How can a protein grip a surface where greasy side chains, opposite charges and exposed backbone lie side by side? Nonpolar groups need cover, while polar groups need partners to replace the water they lose. Here a nanobody faces that problem on a GNAT acetyltransferase domain-containing protein from Nitrosomonas cryotolerans.

Target sequence: MGMPPFIIRLVNWRDEAHLLRPVREAVFIKEQQIPAELEWDAFDISSLHALALAADGRPIGTARLLSDGHIGRMAVLQEWRGQCFDETTARGNAKQKIPACCD

Starting nanobody: QVQLVESGGGVVQTGDSLMLSCTVSGHISSNYLVGWFRQTPRKQREFVAAIAVGSTATIYGNSVKGRFTVSRDNAKNMVYLRMNSLKPEDTAVYFCAVIDRRYFPGYSADYVDYWGQGTQVTVSS

A model of the two together, with the target as the first chain:
């Protein structure tokens, strides 16, 4: 019974922006080439955020819950997405499943 | 109330260019993008391109990046889509759309608050 590969925390922007920003920068600004002025907006401060953390405390995923219930800004670092494939254990292949990070 | 009227559609050949126009009536706040979706029969509307209200930021769908340009003329209340290097797969009805930027990214048709009537673009091989 080992530690889970990641945990999910619900956080506010004021306390955890320093962990939320790098993930969204990597996925949206760098990878998807979204203009920064469209990625960052005033709704971050008023929203609840999900923060996925690896066992070593490194941020690996985010989501943003707007006050009207919509969820957006869903990001998972690329190396963690590739580990979401289901594999059978019949061939000894390891798999990692990150339900909150896999959509 | 917002109204969107597209124009400029037509029949062109592979490799041609075409410019679509969208006349935008009514007030649209900076919480929105104005842009373009397209639809072929029996498929979902696909995001094409959009430009932010109140800035020059633009976004493009992967299938049109490098070929299409979205732009705006605020004096005329017009948003444009210039389409270069057209391919048969660009054949679709093109819709002007007002898109809520709060739900960014994932430019789903579900996040569009106002649609135009659409203009047909047909690209012959």
């Amino acid at each position: 019974m080992g530690m889970p590969p990641f945990i999910i925390r619900l956080v506010n922007w004021r306390d955890e922006a320093h962990l939320l920003r790098p993930v969204r920068e990597a996925v949206f600004i760098k990878e998807q080439q979204i203009p920064a002025e469209l990625e960052w907006d005033a709704f971050d401060i008023s929203s609840l955020h999900a923060l996925a953390l690896a066992a070593d405390g490194r941020p690996i995923g985010t989501a943003r819950l707007l006050s009207d219930g919509h969820i957006g800004r869903m990001a998972v670092l690329q190396e963690w997405r590739g580990q979401c494939f289901d594999e059978t254990t019949a061939r000894g292949n390891a798999k990692q499943k990150i339900p909150a990070c896999c959509d | 109330q917002v109204q969107l009227v597209e124009s400029g559609g037509g029949v062109v050949q592979t490799g041609d260019s075409l410019m679509l126009s969208c006349t935008v009536s009514g007030h649209i706040s900076s919480n929105y993008l104005v842009g373009w979706f397209r639809q072929t029969p029996r498929k979902q509307r696909e995001f094409v391109a959009a430009i932010a209200v109140g800035s020059t930021a633009t976004i493009y769908g992967n299938s049109v990046k490098g070929r299409f340009t979205v732009s705006r003329d605020n004096a005329k209340n017009m948003v444009y889509l210039r389409m270069n290097s057209l391919k048969p797969e660009d054949t679709a009805v093109y819709f002007c759309a007002v898109i809520d930027r709060r739900y960014f990214p994932g430019y789903s048709a579900d996040y569009v608050d106002y649609w135009g009537q659409g203009t047909q673009v047909t690209v012959s091989s």

All structures and binding effects here are predictions, and experiments might show something different. Numbering runs sequentially along each chain, without an antibody numbering scheme. Mutations are always in the nanobody, and each mutant is built from and compared with the incumbent, the best design so far.

Problem: In CDR2, Ser55 hydrogen-bonds to target Glu37, and Ile59 rests against target Ile34 and Leu38. In CDR3, the Phe104 backbone bonds to target Arg73. What should S55R, I59L and F104L together do to binding?

Solution: They are expected to diminish it. The mutant has no reliable placement on the target, so the contacts cannot tell us which mutation is responsible.

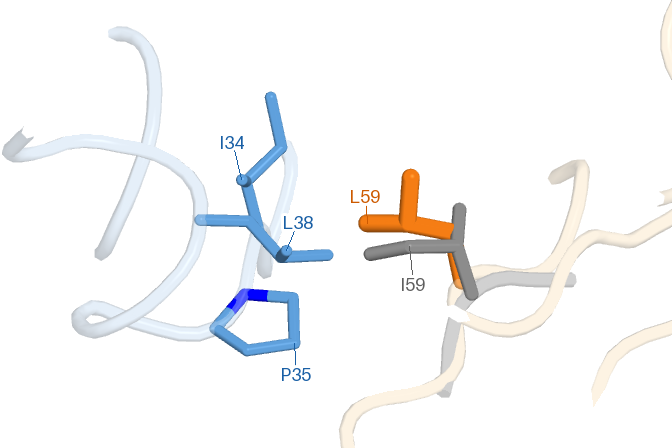
I59L beside target Ile34, Pro35 and Leu38, with the old side chain gray, the new one orange and target residues blue. The close-ups each come from a single predicted structure, whose polar contacts are dashed; the description keeps to bonds found in a majority of the models.

Problem: CDR3 Arg102 lies against target Phe43 and bonds through its backbone to target Arg64. Tyr103 touches target Leu66 and His70 and hydrogen-bonds to Asp68, while Phe104 holds target Arg73 through its backbone. Is R102W/Y103Q/F104D worth pursuing?

Solution: No, predicted binding is far worse, and the binding mode becomes uncertain. Replacing a positive charge and two rings at once may disrupt the loop's fit.

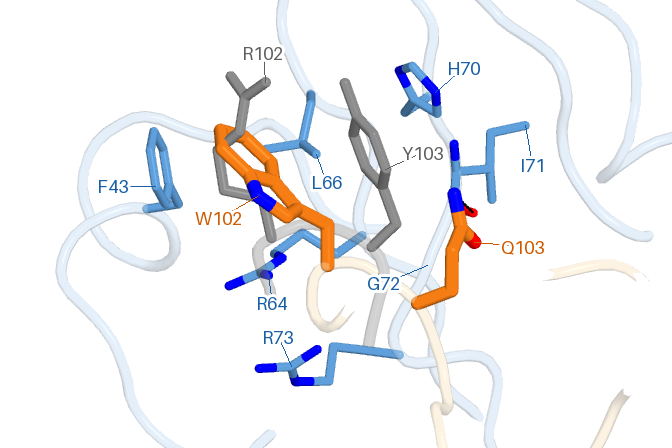
R102W and Y103Q near target Phe43, Arg64, Leu66 and His70.

Problem: Arg102 contacts target Phe43 and Arg64, and Pro105 sits against target Phe28 and Arg73. Are R102S and P105I tolerated?

Solution: No, much of the predicted affinity is lost, and no dependable complex emerges. Serine may be too short to reach Phe43, or branched isoleucine may fit poorly at 105.

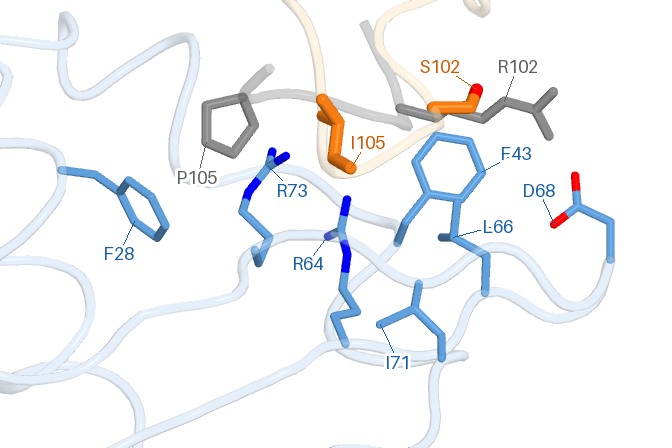
R102S and P105I, laid onto the earlier pose, near target Phe28, Phe43, Arg64 and Arg73.

Problem: CDR3 Arg101 bonds to the backbone of target Glu37 and touches Leu38. Arg102 meets target Phe43 and Arg64, and Tyr103 meets target Leu66, Asp68 and His70. Is R101N/R102F/Y103L a better, worse or equivalent binder?

Solution: A far worse binder, by prediction, with no trustworthy pose. Losing two positive charges and a hydroxyl near acidic target residues is a plausible cause.

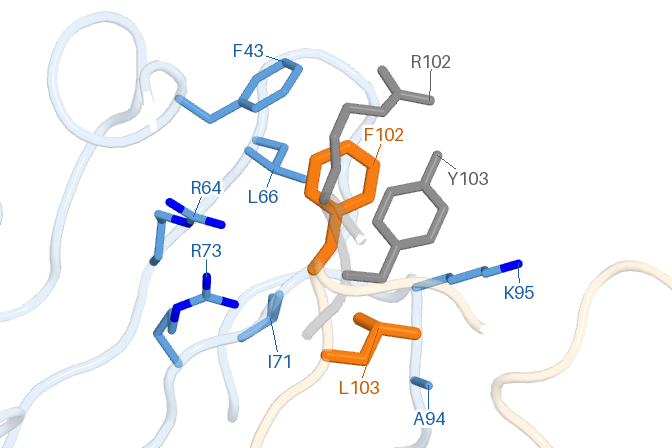
R102F and Y103L near target Phe43, Arg64 and Leu66.

Problem: CDR2 Ala57 nestles against target Pro35, Glu37 and Leu38. What is the expected effect of A57F?

Solution: Binding is expected to weaken, and the nanobody's placement becomes doubtful. A methyl group already reaches three residues here, so a phenyl ring probably lacks room.

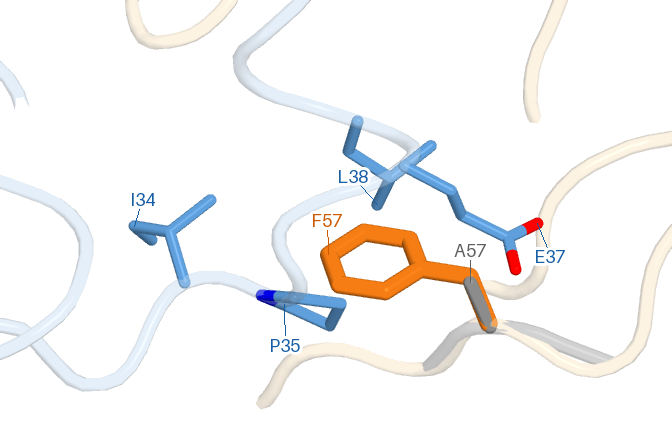
A57F, laid onto the earlier pose, beside target Pro35, Glu37 and Leu38.

Problem: Arg102 contacts target Phe43 and Arg64, Pro105 contacts target Phe28 and Arg73, and CDR3 Tyr107 has no lasting partner. Does R102K/P105S/Y107L merit following up?

Solution: Yes, it is predicted to bind far better and becomes the incumbent. Lys102 keeps the old contacts and adds target Leu66. Ser105 hydrogen-bonds to the backbone of target Arg73 and Met74 and touches Met74. Leu107 meets target Ile34 and bonds through its backbone to Gln32. Nanobody Arg101 and Phe104 also gain backbone bonds to target Arg73. The richer bonding probably helps, though no single mutation can take the credit.

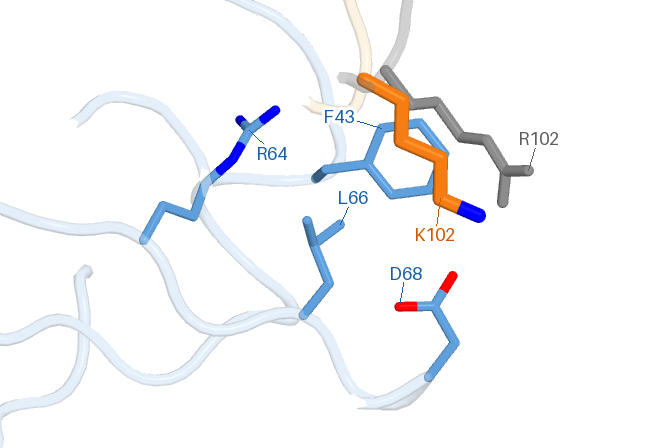
R102K among target Phe43, Arg64, Leu66 and Asp68.

Problem: Lys102 lies along target Phe43 and Leu66, with its backbone bonded to Arg64. Can the interface accept K102E without losing affinity?

Solution: No, computed affinity falls steeply, and no convincing pose remains. Glutamate is shorter and reverses the charge near target Asp41 and Asp68, so repulsion and poorer packing are likely causes.

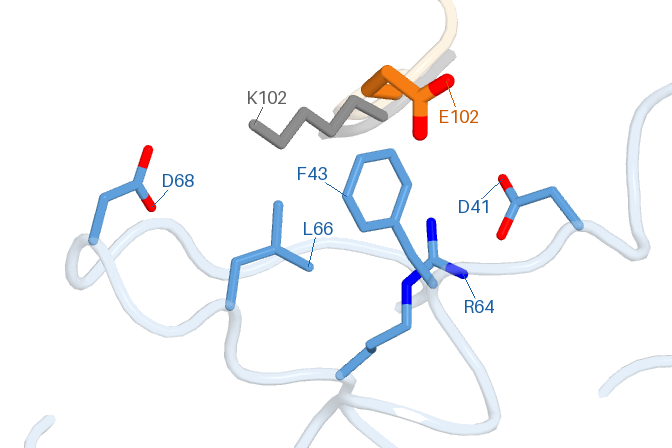
K102E near target Asp41, Phe43, Arg64, Leu66 and Asp68.

Problem: Phe104 touches target Ile34 and bonds to Arg73, Ser105 bonds to the backbone of target Arg73 and Met74, and Leu107 engages target Gln32 and Ile34. How does F104N/S105A/L107F compare with the incumbent?

Solution: It is modelled as a much poorer binder, without a settled orientation. Alanine lacks serine's hydroxyl, asparagine makes 104 polar and phenylalanine enlarges 107. Any of these could contribute.

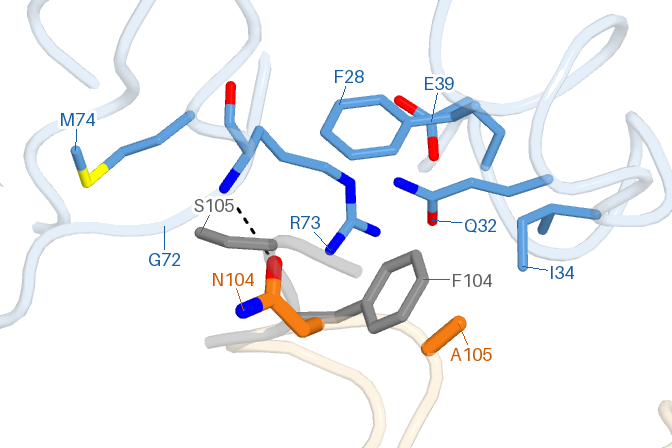
F104N and S105A near target Ile34, Arg73 and Met74.

Problem: Ser55 now only grazes target Leu38. Arg101 touches Leu38, bonds to its backbone and uses its own backbone to bind target Arg73. Tyr103 contacts target Leu66 and His70 and bonds to Asp68. What should S55G, R101F and Y103F do?

Solution: They are expected to reduce binding. Gly55 makes no lasting contact. Phe101 lies against target Ile34, Leu38 and Arg73 and keeps the Arg73 bond, but loses the bond to Leu38. Phe103 keeps its packing but cannot bond to Asp68. The added nonpolar contact apparently fails to repay these losses.

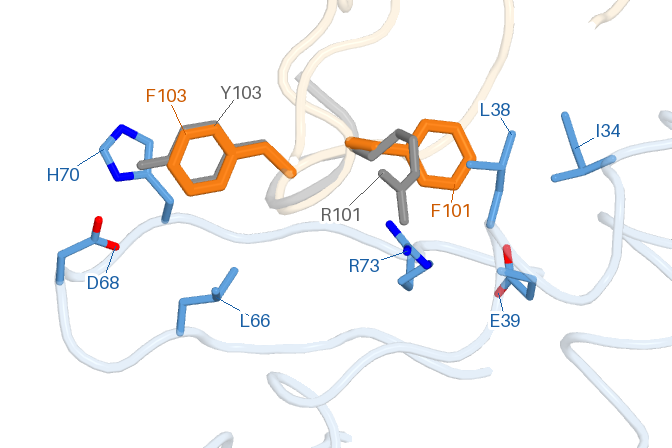
Y103F and R101F near target Ile34, Leu38, Leu66, Asp68 and His70.

Problem: Ser55 brushes target Leu38, Lys102 engages target Phe43, Arg64 and Leu66, and Tyr103 engages target Leu66, Asp68 and His70. Is S55G/K102E/Y103G worth taking further?

Solution: No, its predicted binding is much weaker, and its placement is unreliable. K102E alone already does comparable harm, so the two glycines cannot be judged.

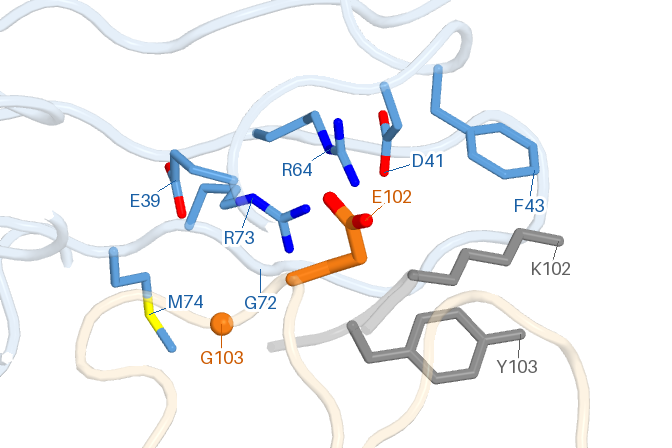
K102E and Y103G, laid onto the earlier pose, near target Asp41, Phe43 and Arg64.

Problem: Arg101 contacts target Leu38 and Arg73, while CDR3 Val112 makes no consistent contact. Are R101K and V112Y tolerated?

Solution: Yes, predicted affinity even improves, making this the incumbent. Lys101 keeps only the backbone bond to Arg73, and Tyr112 has no stable target partner. Elsewhere, Tyr103 gains packing against target Asp68 and Tyr111 against target Ile71, while Leu107 shifts its packing from target Ile34 to Gln32. The benefit may come from the loop resettling, since the mutated residues' own contacts do not explain it.

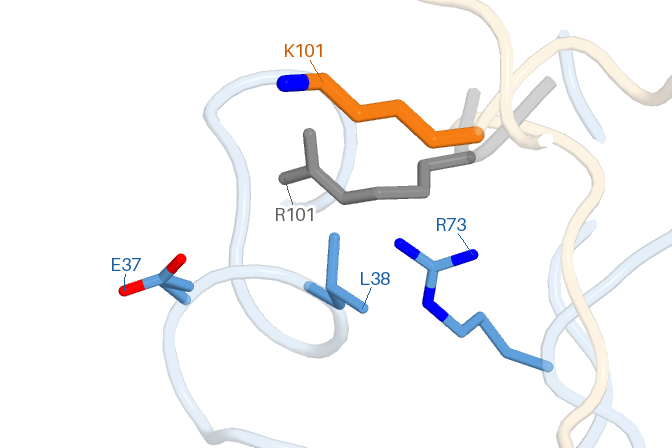
R101K near target Glu37, Leu38 and Arg73.

Problem: Phe104 rests against target Ile34 and makes backbone hydrogen bonds with Arg73. Is F104N better, worse or equivalent?

Solution: Far worse, in the prediction. Asn104 merely skims target Gly72 and Arg73, and its bonds to Arg73 are gone. Lys101 picks up target Leu38 and Ser105 bonds to target Glu39, but nanobody Leu33, Lys102 and Tyr103 all lose packing. A nonpolar side chain at 104 probably helps seat the backbone for bonding.

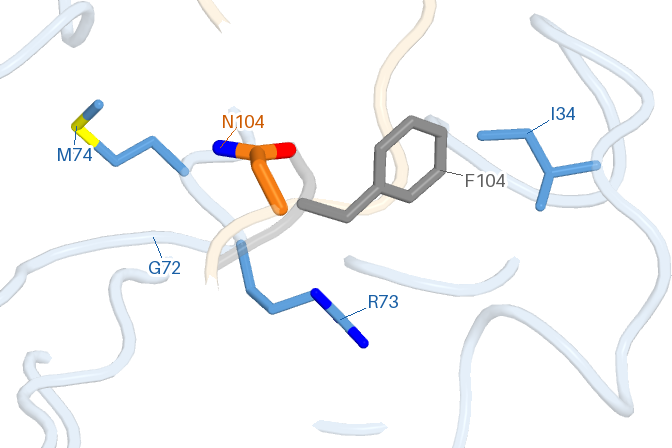
F104N beside target Ile34, Gly72 and Arg73.

Problem: CDR3 Gly106 lightly contacts target Phe28, Gln32 and Ile34. What effect is expected from G106V?

Solution: A large drop in binding is expected, with no credible pose. Valine may crowd these neighbors, or the loop may need backbone angles that glycine adopts more easily.

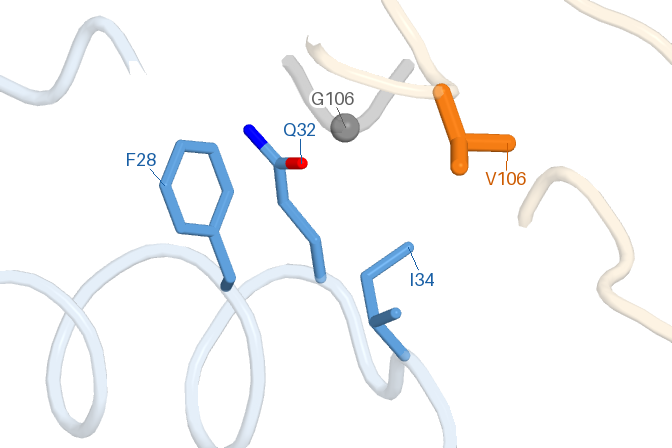
G106V, laid onto the earlier pose, near target Phe28, Gln32 and Ile34.

Problem: Lys102 engages target Phe43, Arg64 and Leu66. Further along CDR3, Ser108 has no regular partner and Tyr111 leans on target Ile71. Is K102E/S108N/Y111L worth pursuing?

Solution: No, it is predicted to bind far worse, and its position is uncertain. The charge reversal at 102 could suffice, leaving the other two mutations unresolved.

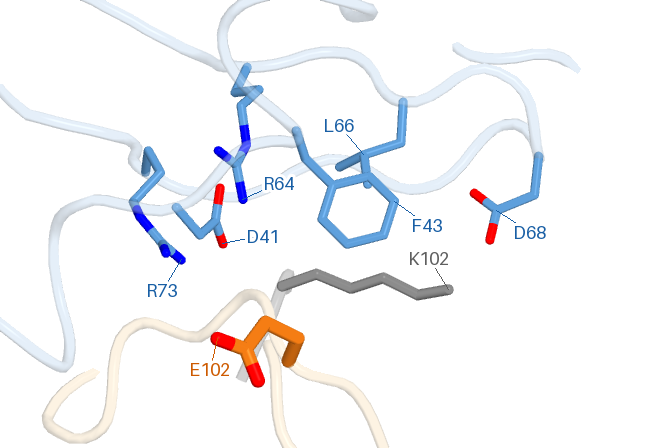
K102E, laid onto the earlier pose, near target Asp41, Phe43, Leu66 and Asp68.

Problem: Phe104 contacts target Ile34 and anchors its backbone to Arg73. Is affinity preserved with F104L alone?

Solution: Yes, computed affinity rises, and this mutant becomes the incumbent. Leu104 keeps the Arg73 bonds but gives up Ile34, so added contacts do not explain the gain. Leucine may simply fit more easily while staying nonpolar. The first mutant also carried F104L, but with other mutations and a different parent, a reminder that combinations can hide a useful change.

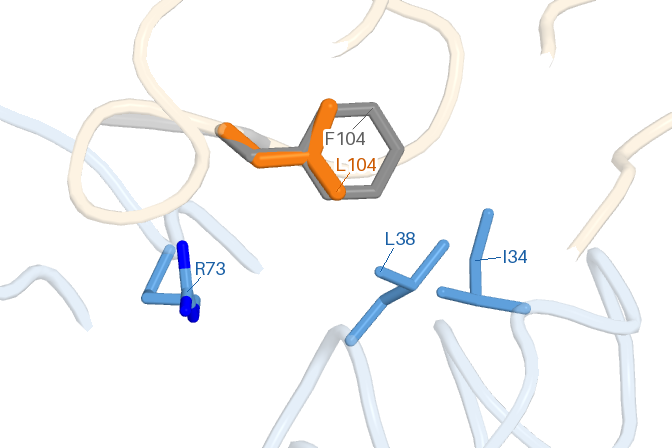
F104L near target Ile34, Leu38 and Arg73.

Problem: Ser55 now has no steady partner, Leu104 makes backbone bonds with target Arg73, and Ser105 bonds to the backbone of target Met74. Is S55R/L104D/S105V better, worse or equivalent?

Solution: It is computed to be far worse. Arg55 only grazes target Glu37. Asp104 bonds to the Arg73 backbone, but its own backbone bonds disappear. Val105 touches target Ile34, Leu38 and Arg73 and loses Met74. Nanobody Ile59 gains target Pro35, while Leu33 loses target Leu38 and Leu107 its bond to target Gln32. As with asparagine, a polar residue at 104 may unseat the loop, though it is not isolated here.

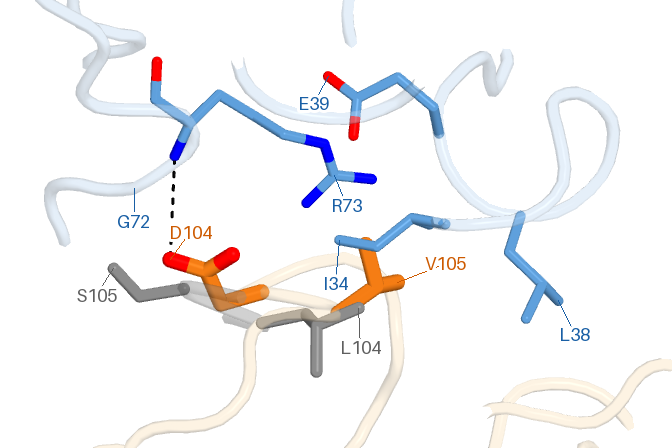
S105V and L104D, with the old binder laid onto the new pose, near target Ile34, Leu38 and Arg73.

Problem: CDR1 Leu33 touches target Leu38, and CDR3 Ala109 has no persistent contact. What should L33I and A109P do to binding?

Solution: They are expected to have little or no effect, so the incumbent stays. Ile33 keeps the Leu38 contact, Pro109 remains unengaged, and Ile59 adds target Pro35. Similar nonpolar side chains seem to serve equally at 33.

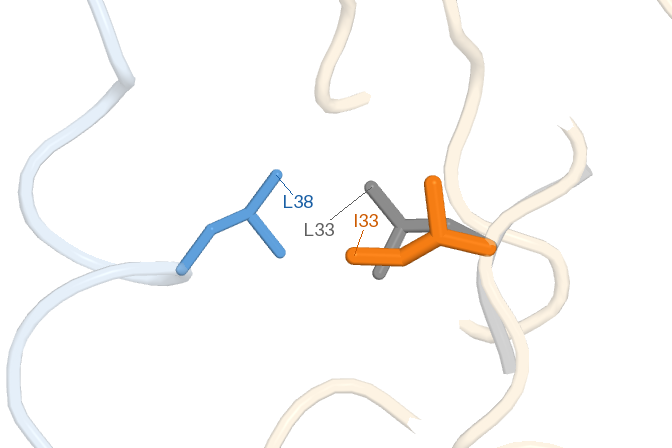
L33I beside target Leu38.

The best design overall carries R101K, R102K, F104L, P105S, Y107L and V112Y. It is predicted to bind far better than the start, with a confidently modelled interface.

Final nanobody: QVQLVESGGGVVQTGDSLMLSCTVSGHISSNYLVGWFRQTPRKQREFVAAIAVGSTATIYGNSVKGRFTVSRDNAKNMVYLRMNSLKPEDTAVYFCAVIDKKYLSGLSADYYDYWGQGTQVTVSS

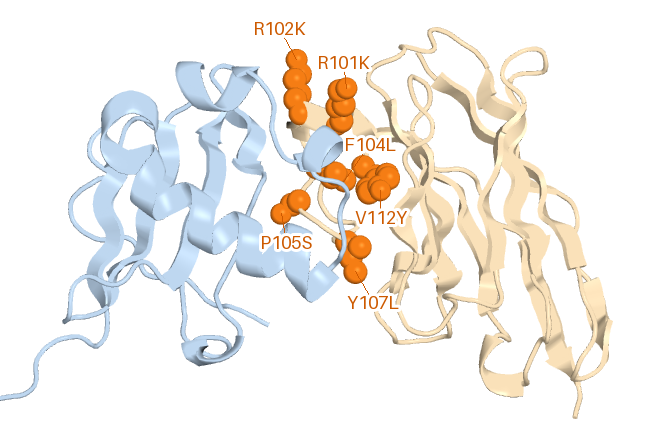
The final complex, with the target pale blue, the nanobody pale orange and side chains that differ from the start as orange spheres.

What does this target want? The predictions favor a CDR3 held by backbone hydrogen bonds: nanobody positions 101 and 104 to target Arg73, 102 to Arg64, and 107 to Gln32. They favor a long, positive side chain at 102 against target Phe43 and Leu66, and a nonpolar one at 104, with leucine ahead of phenylalanine. Glycine suits 106. Mutants with several changes also support lysine at 101, tyrosine at 103 to bond with target Asp68, serine at 105 for the target Met74 backbone, and leucine at 107.

Around this core, nanobody Leu33, Ala57 and Ile59 cover target Leu38, with Ile59 also reaching Ile34. Tyr111 meets target Ile71 and bonds to Glu87, and framework Lys65 bonds to target Gln33. The predictions disfavor negative charge at 102, small polar or acidic residues at 104, and added bulk at 57 or 106.